The target is a DUF6455 family protein from Paracoccaceae.

Target sequence: MIGLTRLDRHATLVGRMAETTGIDMADALVTGRLSGPSLRGAVLRCCGCDKAEACQGWLDAQERGRQERQAGAAPATAPDYCRNRDLMARLRP

Starting antibody Fv, with VH and VL each numbered sequentially: VH: QVQLQHSGGGLEQPGGSLRISCAASGFLSILHEMSWVRQAPGKGLQWVSTINALGVGTHYADSVRGRFTVSRDTSKNMVYLQMNSLRVEDTALYYCVKSNENSDFWGQGTLVTVSS VL: DIQMTQSPATLSVSPGETVTLSCRASQSVSSQLAWYRHKAGQAPMILVSGASSRASGAPARFSGSGYGTEFTLTITSLQSEDFAVYYCLQGENYPWTFGQGTKVEVK

Folding the sequences together gives this model.
């Protein structure tokens, strides 16, 4: 929506990336697999990324594809440029 | 699936207090700008309050500043609006809104009525 | 505070028509302008964000334009669900402010 700061935009991208790669970040926080500082760090790493438009486009395509697929296909893997790629891999169940 | 479920609405007297709530599911609310928007009977939409991602900032319409407080409970994935010193003009349907860059998602709203 | 003024206040039109709604800001809001459709009994629906970007899930018949202080929403081939109230919202400066709304009604 309107009024998004750079921080808000990149926090949203982190959340969408987690969803797309099969991570339940709410559960990770509640169970202690992800700390508050680590979540803030992930957002700040994303804020340093210069690929936000490519990331959005990729996420949009993944979300469209997921709506068209109904079966339990494996979650996508984060793009190589994603600065949170390692975090997403570590948080996979 | 994104869902925003409202609770906590009801009837209060002028000068009273009420907390309304928005339970988020399908996304982690602390990663999103979350807003409260209200509509009084027969009136248009009015922005009330916003809490930024990670709680870095809170913002209020002039008519509610100092009386209302927006907050979050991350462990419960909840967004709250604490409404103190209620006035008759605060009577409205209150919506919780999740923001994305090029879209948003609105809950169904919860009714707050302030009357003697 | 930035005042948002919508015109016309009410618009009476037939299904299938093309309409243009206007929104004027009291000072520049750059491109930080959204349009909403609000049908009675439903939550508002975002149609356009960033002045001209059609929102995800909004029908293709909606398009927005403008920058600064003057903005328009165009609805081509009006459908039955488009008879509703339309709001613009600026988010350039707090407090965010809605326009007073334009009612689009069947006639």
């Amino acid at each position: 929506m309107i009024g998004l700061t750079r921080l808000d935009r990149h926090a949203t991208l982190v959340g969408r990336m987690a969803e797309t790669t099969g991570i339940d970040m709410a559960d990770a926080l509640v169970t202690g697999r992800l700390s508050g500082p680590s979540l803030r760090g992930a957002v700040l790493r994303c804020c340093g990324c210069d690929k936000a438009e490519a990331c959005q486009g990729w996420l949009d395509a993944q979300e469209r594809g997921r709506q068209e697929r109904q079966a339990g296909a494996a979650p996508a893997t984060a793009p190589d440029y994603c600065r949170n790629r390692d975090l997403m891999a570590r948080l996979r169940p | 699936q994104v869902q925003l479920q409202h609770s906590g609405g009801g009837l209060e007297q002028p000068g009273g207090s009420l907390r309304i709530s928005c339970a988020a599911s399908g996304f982690l609310s602390i990663l999103h700008e979350m807003s409260w928007v209200r509509q009084a009977p027969g009136k248009g939409l009015q922005w009330v309050s916003t809490i930024n991602a990670l709680g870095v900032g809170t913002h209020y319409a002039d008519s509610v500043r100092g009386r209302f407080t927006v907050s979050r409970d991350t462990s419960k994935n909840m967004v709250y609006l604490q409404m103190n010193s209620l006035r008759v003009e605060d009577t409205a349907l209150y919506y919780c809104v999740k923001s994305n860059e090029n879209s948003d998602f609105w809950g169904q709203g919860t009714l707050v009525t302030v009357s003697s | 505070d930035i005042q948002m003024t919508q015109s016309p206040a009410t618009l009476s039109v037939s299904p299938g028509e093309t309409v243009t709604l206007s929104c004027r800001a009291s000072q520049s809001v750059s491109s930080q302008l959204a349009w909403y459709r609000h049908k009675a009994g439903q939550a508002p629906m975002i149609l356009v964000s960033g002045a001209s970007s059609r929102a995800s899930g909004a029908p293709a018949r909606f398009s927005g334009s403008g920058y600064g202080t003057e903005f328009t929403l165009t609805i081509t081939s009006l459908q039955s669900e488009d008879f509703a109230v339309y709001y613009c919202l600026q988010g350039e400066n707090y407090p965010w402010t809605f326009g007073q709304g334009t009612k689009v009604e069947v006639k």

Every structure and every effect on binding described here is a computational prediction, not a measurement.

## Trial 1: VL G91Y

It would seem that VL G91Y leaves predicted affinity for the target lower. In the starting design, Gly91 of CDR-L3 grazes the target's Ile2 and Gly3. With tyrosine there, the complex has no reliable pose, perhaps because a ring cannot fit so close to the target's N-terminal loop.

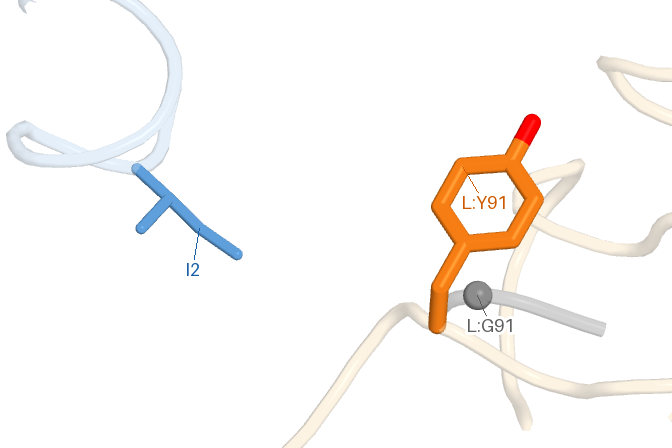
VL G91Y beside the target's Ile2, with the old side chain in gray, the new one in orange and target residues in blue. Dashes in these pictures mark polar contacts in a single prediction; some don't hold up in repeat predictions, and the text doesn't count them.

## Trial 2: VH S99I

Given VH S99I, the binder is expected to bind worse. Ser99 in CDR-H3 rests against the target's Met1. Isoleucine might seem a natural partner for methionine, but no dependable arrangement emerges, suggesting that space here is limited.

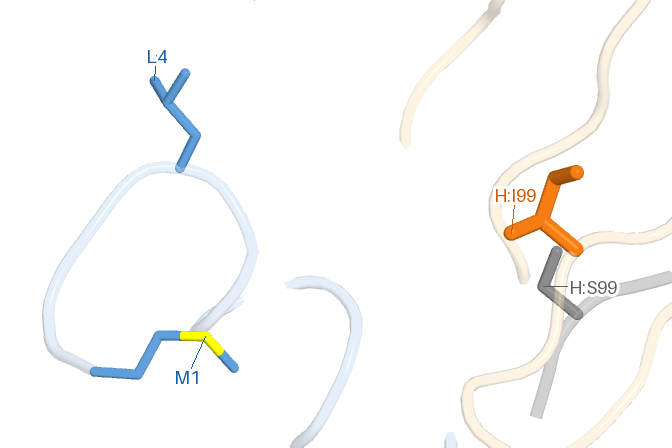
VH S99I with the target's Met1 and Leu4.

## Trial 3: VH L31R

Under the VH L31R variant, the modelled interaction is disfavoured. Leu31 in CDR-H1 lies against the target's Ala11 and Leu39 and forms a backbone-to-backbone hydrogen bond with Thr12. Arginine leaves the pose uncertain, plausibly because it brings a charge to a nonpolar patch.

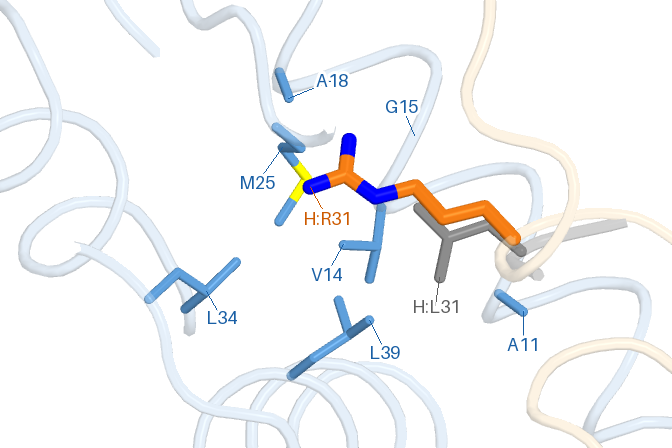
VH L31R, overlaid on the earlier pose, near the target's Ala11, Val14, Gly15 and Leu39.

## Trial 4: VH A53Y and E101L

Together, VH A53Y and E101L appear to lower predicted affinity. Ala53 in CDR-H2 touches the target's Asp8 and hydrogen-bonds to it through its backbone. Glu101 in CDR-H3 forms a salt bridge with the target's Arg9 and hydrogen bonds with Gln56 and the Met1 backbone. The variant cannot be placed with confidence. Tyrosine may crowd Asp8, and leucine cannot form the salt bridge, but the two effects are inseparable here.

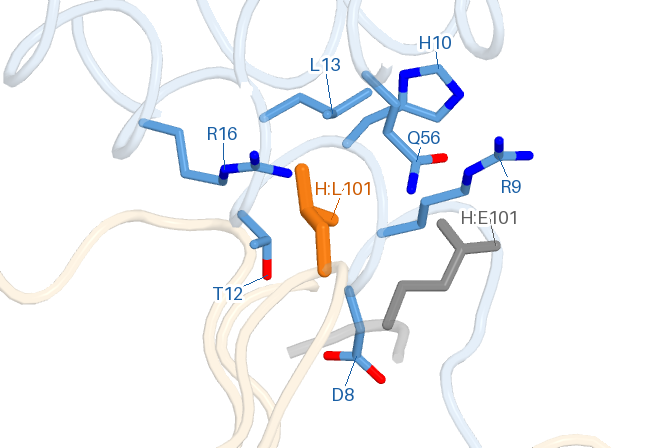
VH E101L, overlaid on the earlier pose, near the target's Arg9, Thr12, Arg16 and Gln56.

## Trial 5: VH L54G

If the binder is given VH L54G, it is predicted to bind less well. Leu54 in CDR-H2 leans on the target's Arg40 and Val43. Glycine removes that side chain and may loosen the loop, either of which could explain why no clear pose remains.

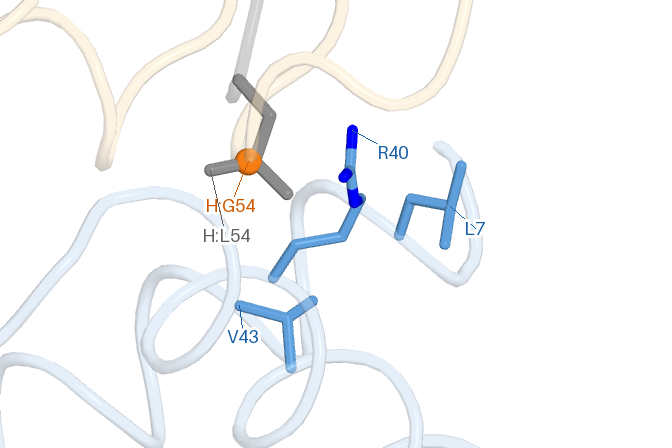
VH L54G with the target's Leu7, Arg40 and Val43.

## Trial 6: VH N100K

With VH N100K, the computed interaction is less favourable. Asn100 in CDR-H3 forms a backbone-to-backbone hydrogen bond with the target's Met1. Lysine could in principle keep that bond, so the contact alone does not explain why the pose becomes unreliable.

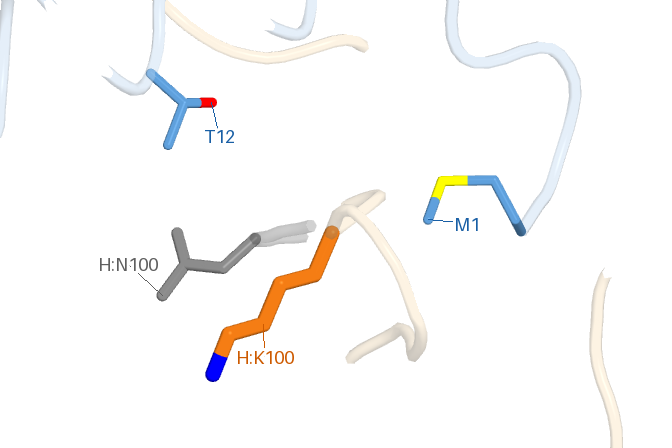
VH N100K with the target's Met1 and Thr12.

## Trial 7: VH V56W and S99F

It would seem that VH V56W and S99F together reduce predicted affinity. Val56 in CDR-H2 meets the target's Leu7, and Ser99 meets its Met1. With large rings at both positions, no trustworthy pose is found. Crowding at position 99 would agree with trial 2, though tryptophan may also contribute.

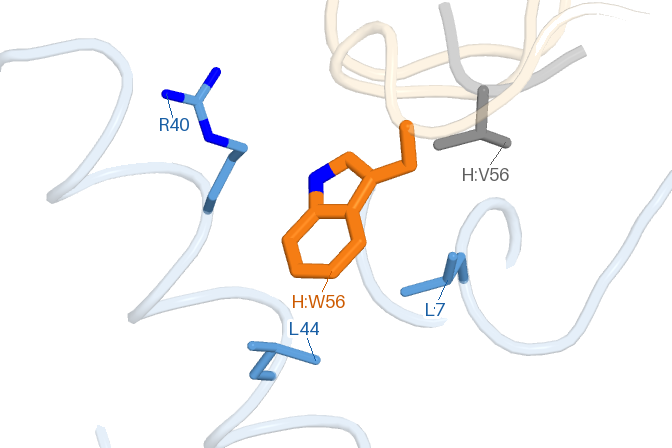
VH V56W with the target's Leu7, Arg40 and Leu44.

## Trial 8: VH S103A

A binder carrying VH S103A is expected to bind the target worse. Ser103 in CDR-H3 only brushes the target's Met1, yet alanine leaves the placement in doubt. So light a contact does not account for this; the hydroxyl may help shape the loop.

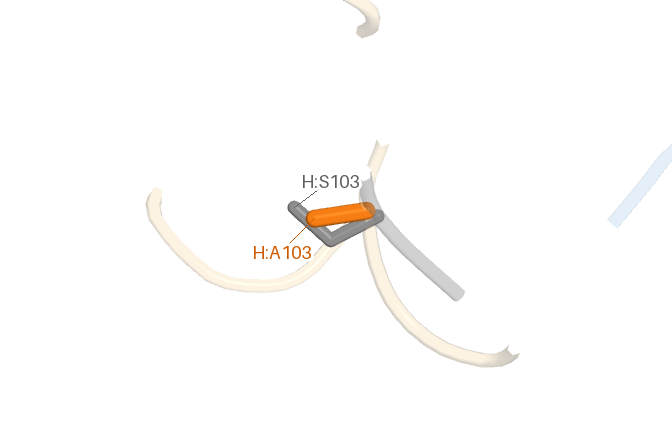
VH S103A, with no target residue close enough to be drawn.

## Trial 9: VH L28E and E33Y

Under the combination of VH L28E and E33Y, the modelled interaction is disfavoured. In CDR-H1, Leu28 covers the target's Ala26 and Leu29, while Glu33 touches its Leu4 and lies near the like-charged Asp8. The variant has no convincing pose. It removes a likely repulsion at position 33, but adds a bulky ring there and puts a charge on a hydrophobic patch at position 28. Either could be costly.

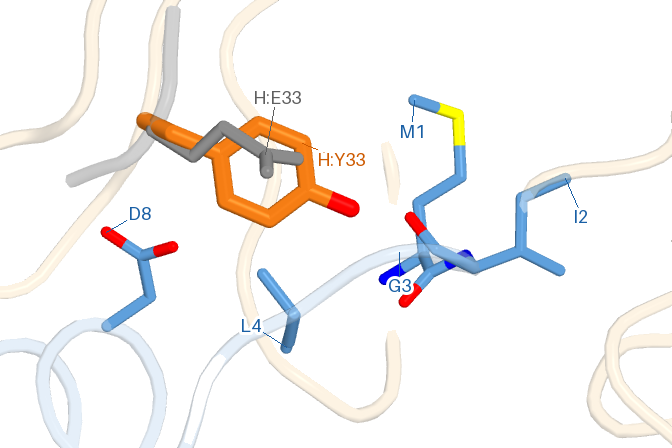
VH E33Y, overlaid on the earlier pose, near the target's Met1, Ile2, Gly3, Leu4 and Asp8.

## Trial 10: VH E33L and N100D

VH E33L and N100D together seem to leave predicted affinity lower. Leucine should suit the target's Leu4 and relieve the charge clash with Asp8, while aspartate adds a charge to the residue bonded to the Met1 backbone. No reliable pose results. Position 100 also fared worse with a charge in trial 6, so this trial does not rule out leucine at position 33.

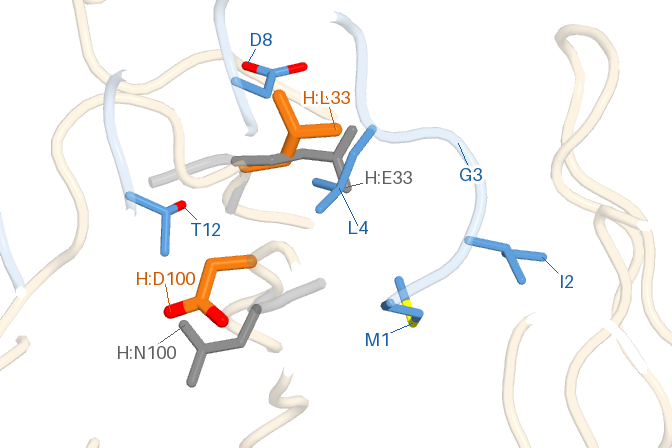
VH E33L and N100D, overlaid on the earlier pose, near the target's Met1, Leu4, Asp8 and Thr12.

## Trial 11: VL L89D

If given VL L89D, the binder is predicted to hold the target less well. Leu89 in CDR-L3 makes hydrophobic contact with the target's Ile2. Aspartate leaves the pose unresolved, probably because a carboxylate is costly to shield from water beside a nonpolar side chain.

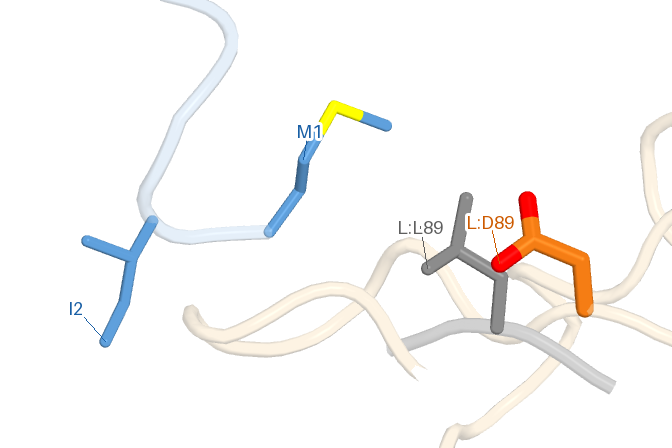
VL L89D with the target's Met1 and Ile2.

## Trial 12: VH L28Y

Under the VH L28Y variant, the computed interaction is disfavoured. Tyrosine replaces the leucine lying on the target's Ala26 and Leu29, and the complex cannot be confidently modelled. Taken with trial 9, this suggests that the patch prefers a moderately sized aliphatic group. The starting design remains the best design so far.

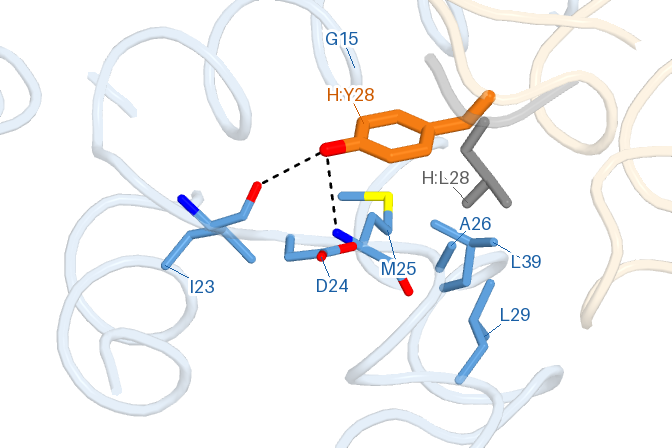
VH L28Y near the target's Met25, Ala26, Leu29 and Leu39.

## Trial 13: VH H32Y and V56T

It would seem that VH H32Y and V56T together raise predicted affinity. His32 in CDR-H1 touches only the target's Thr12. Tyr32 extends along that helix over Thr12, Gly15 and Arg16, hydrogen-bonding to Glu19 and to the backbones of Gly15 and Arg16. Thr56 trades valine's contact with the target's Leu7 for packing and a hydrogen bond with Asp8.

The pose shifts as well. VH Phe27 reaches the target's Glu19, VH Leu28 reaches its Leu39, and the VH Leu31 backbone gains a further bond to Thr12. VH Glu33 moves away from the target's Leu4 and Asp8, and VH Asn52 loses its bond to Asp8. Both new hydroxyl-bearing side chains find polar partners, so neither can take sole credit. Both edits are carried forward.

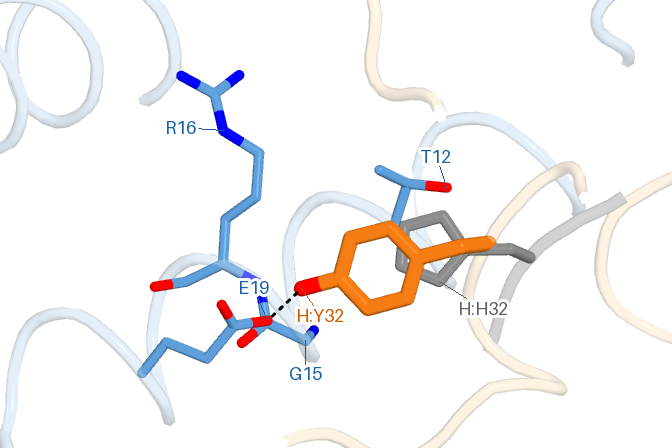
VH H32Y with the target's Thr12, Gly15, Arg16 and Glu19.

## Trial 14: VL Q32E

Given VL Q32E, the binder is expected to bind better than the best design so far. In the shifted pose, Gln32 of CDR-L1 has no persistent contact with the target, and Glu32 only skims its Met1. Attraction to the target's N-terminal amino group is conceivable, but the contacts do not establish a cause. The edit is kept.

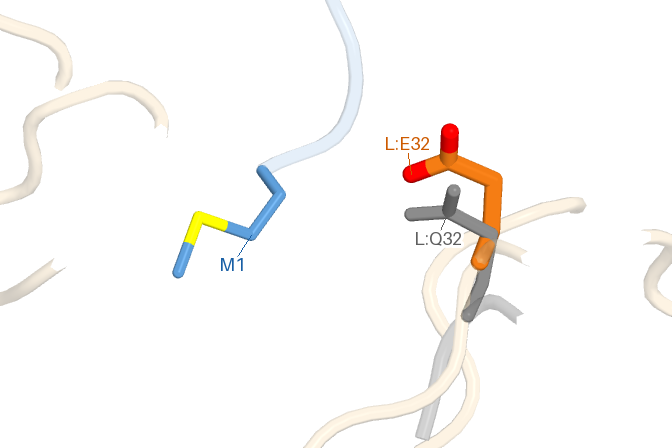
VL Q32E beside the target's Met1.

## Trial 15: VH E33M

Under the VH E33M variant, the modelled interaction is strongly favoured. Glu33 by now hydrogen-bonds to the backbone of the target's Met1, and methionine gives that up to pack against Leu4. VH Asn52 regains its hydrogen bond and packing with the target's Asp8, and VH Leu31 reaches Val14. The binder loses the contacts of VH Phe27 with Glu19 and VH Leu54 with Leu7, along with VH Tyr32's bond to the Gly15 backbone.

A flexible, uncharged side chain probably lets the binder settle on Leu4 without bringing an acid toward Asp8. Tyrosine and leucine also removed the charge, but each came with another edit and in an earlier design, so they cannot be compared directly with methionine. This variant becomes the best design so far.

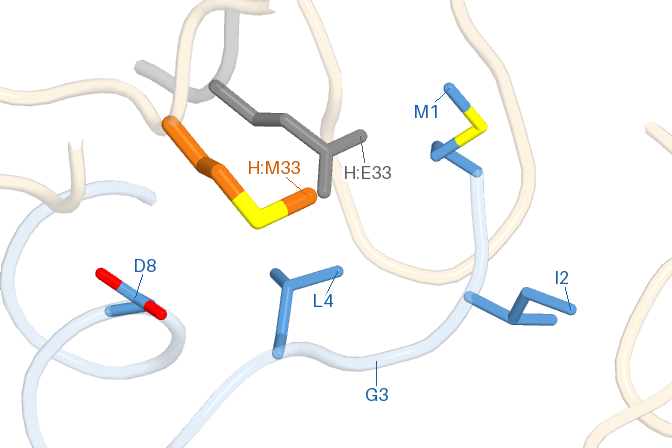
VH E33M with the target's Met1, Ile2, Gly3, Leu4 and Asp8.

## Trial 16: VH G26Q

It would seem that VH G26Q leaves predicted affinity much lower. Gly26 in CDR-H1 lightly touches the target's Glu19, whereas glutamine makes no lasting contact. Nearby, VH Leu28 leaves the target's Met25, Ala26 and Leu29 for Glu19 and Ile23. Glycine may permit a loop conformation that keeps Leu28 on its hydrophobic patch. The edit is dropped.

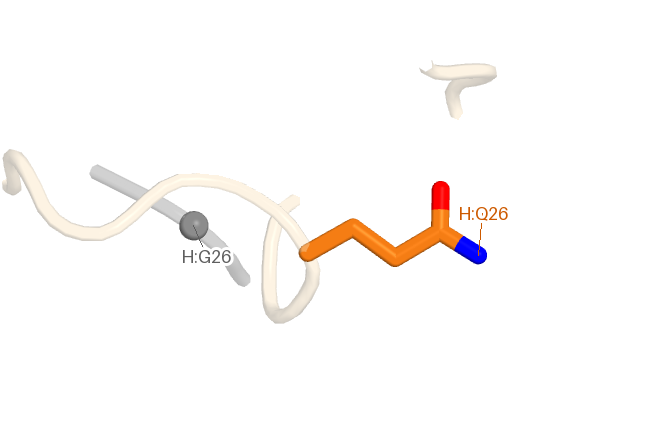
VH G26Q, with no target residue close enough to be drawn.

## What the target wants

The best design overall is that of trial 15, combining VH H32Y, E33M and V56T with VL Q32E. It has a confidently modelled interface and is predicted to bind far better than the starting design.

Final sequence: VH: QVQLQHSGGGLEQPGGSLRISCAASGFLSILYMMSWVRQAPGKGLQWVSTINALGTGTHYADSVRGRFTVSRDTSKNMVYLQMNSLRVEDTALYYCVKSNENSDFWGQGTLVTVSS VL: DIQMTQSPATLSVSPGETVTLSCRASQSVSSELAWYRHKAGQAPMILVSGASSRASGAPARFSGSGYGTEFTLTITSLQSEDFAVYYCLQGENYPWTFGQGTKVEVK

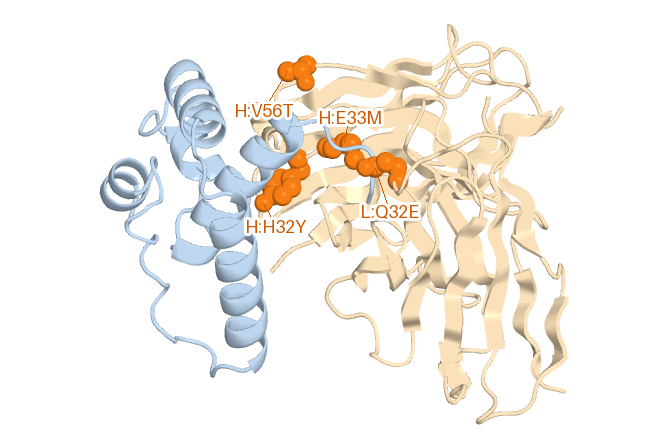
The whole final complex, with the target in pale blue, the binder in pale orange and side chains that differ from the start as orange spheres.

The predictions favour an interface carried largely by CDR-H1. Aliphatic side chains suit VH Leu28, on the target's Met25, Ala26, Leu29 and Leu39, and VH Leu31, on its Ala11, Val14, Gly15 and Leu39. VH Tyr32 offers a ring to lie along the helix and a hydroxyl for Glu19, while VH Met33 offers a neutral, flexible partner for Leu4.

In CDR-H2, they favour hydrogen bonds to the target's Asp8 from VH Asn52 and the Ala53 backbone, with VH Leu54 on Val43 and Thr56 now against Leu7. The target's N-terminal loop is held by VH Asn100 at Met1, VL Ala34 and Trp96 around Ile2, and VL Glu32, which now bonds to the Gly3 backbone.

The predictions argue against charge at VH 31, VH 100 and VL 89, against added bulk at VH 28, VH 99 and VL 91, and against trimming VH Leu54 or Ser103. They also favour keeping VH Gly26, which hardly touches the target but appears to position a neighbour that does.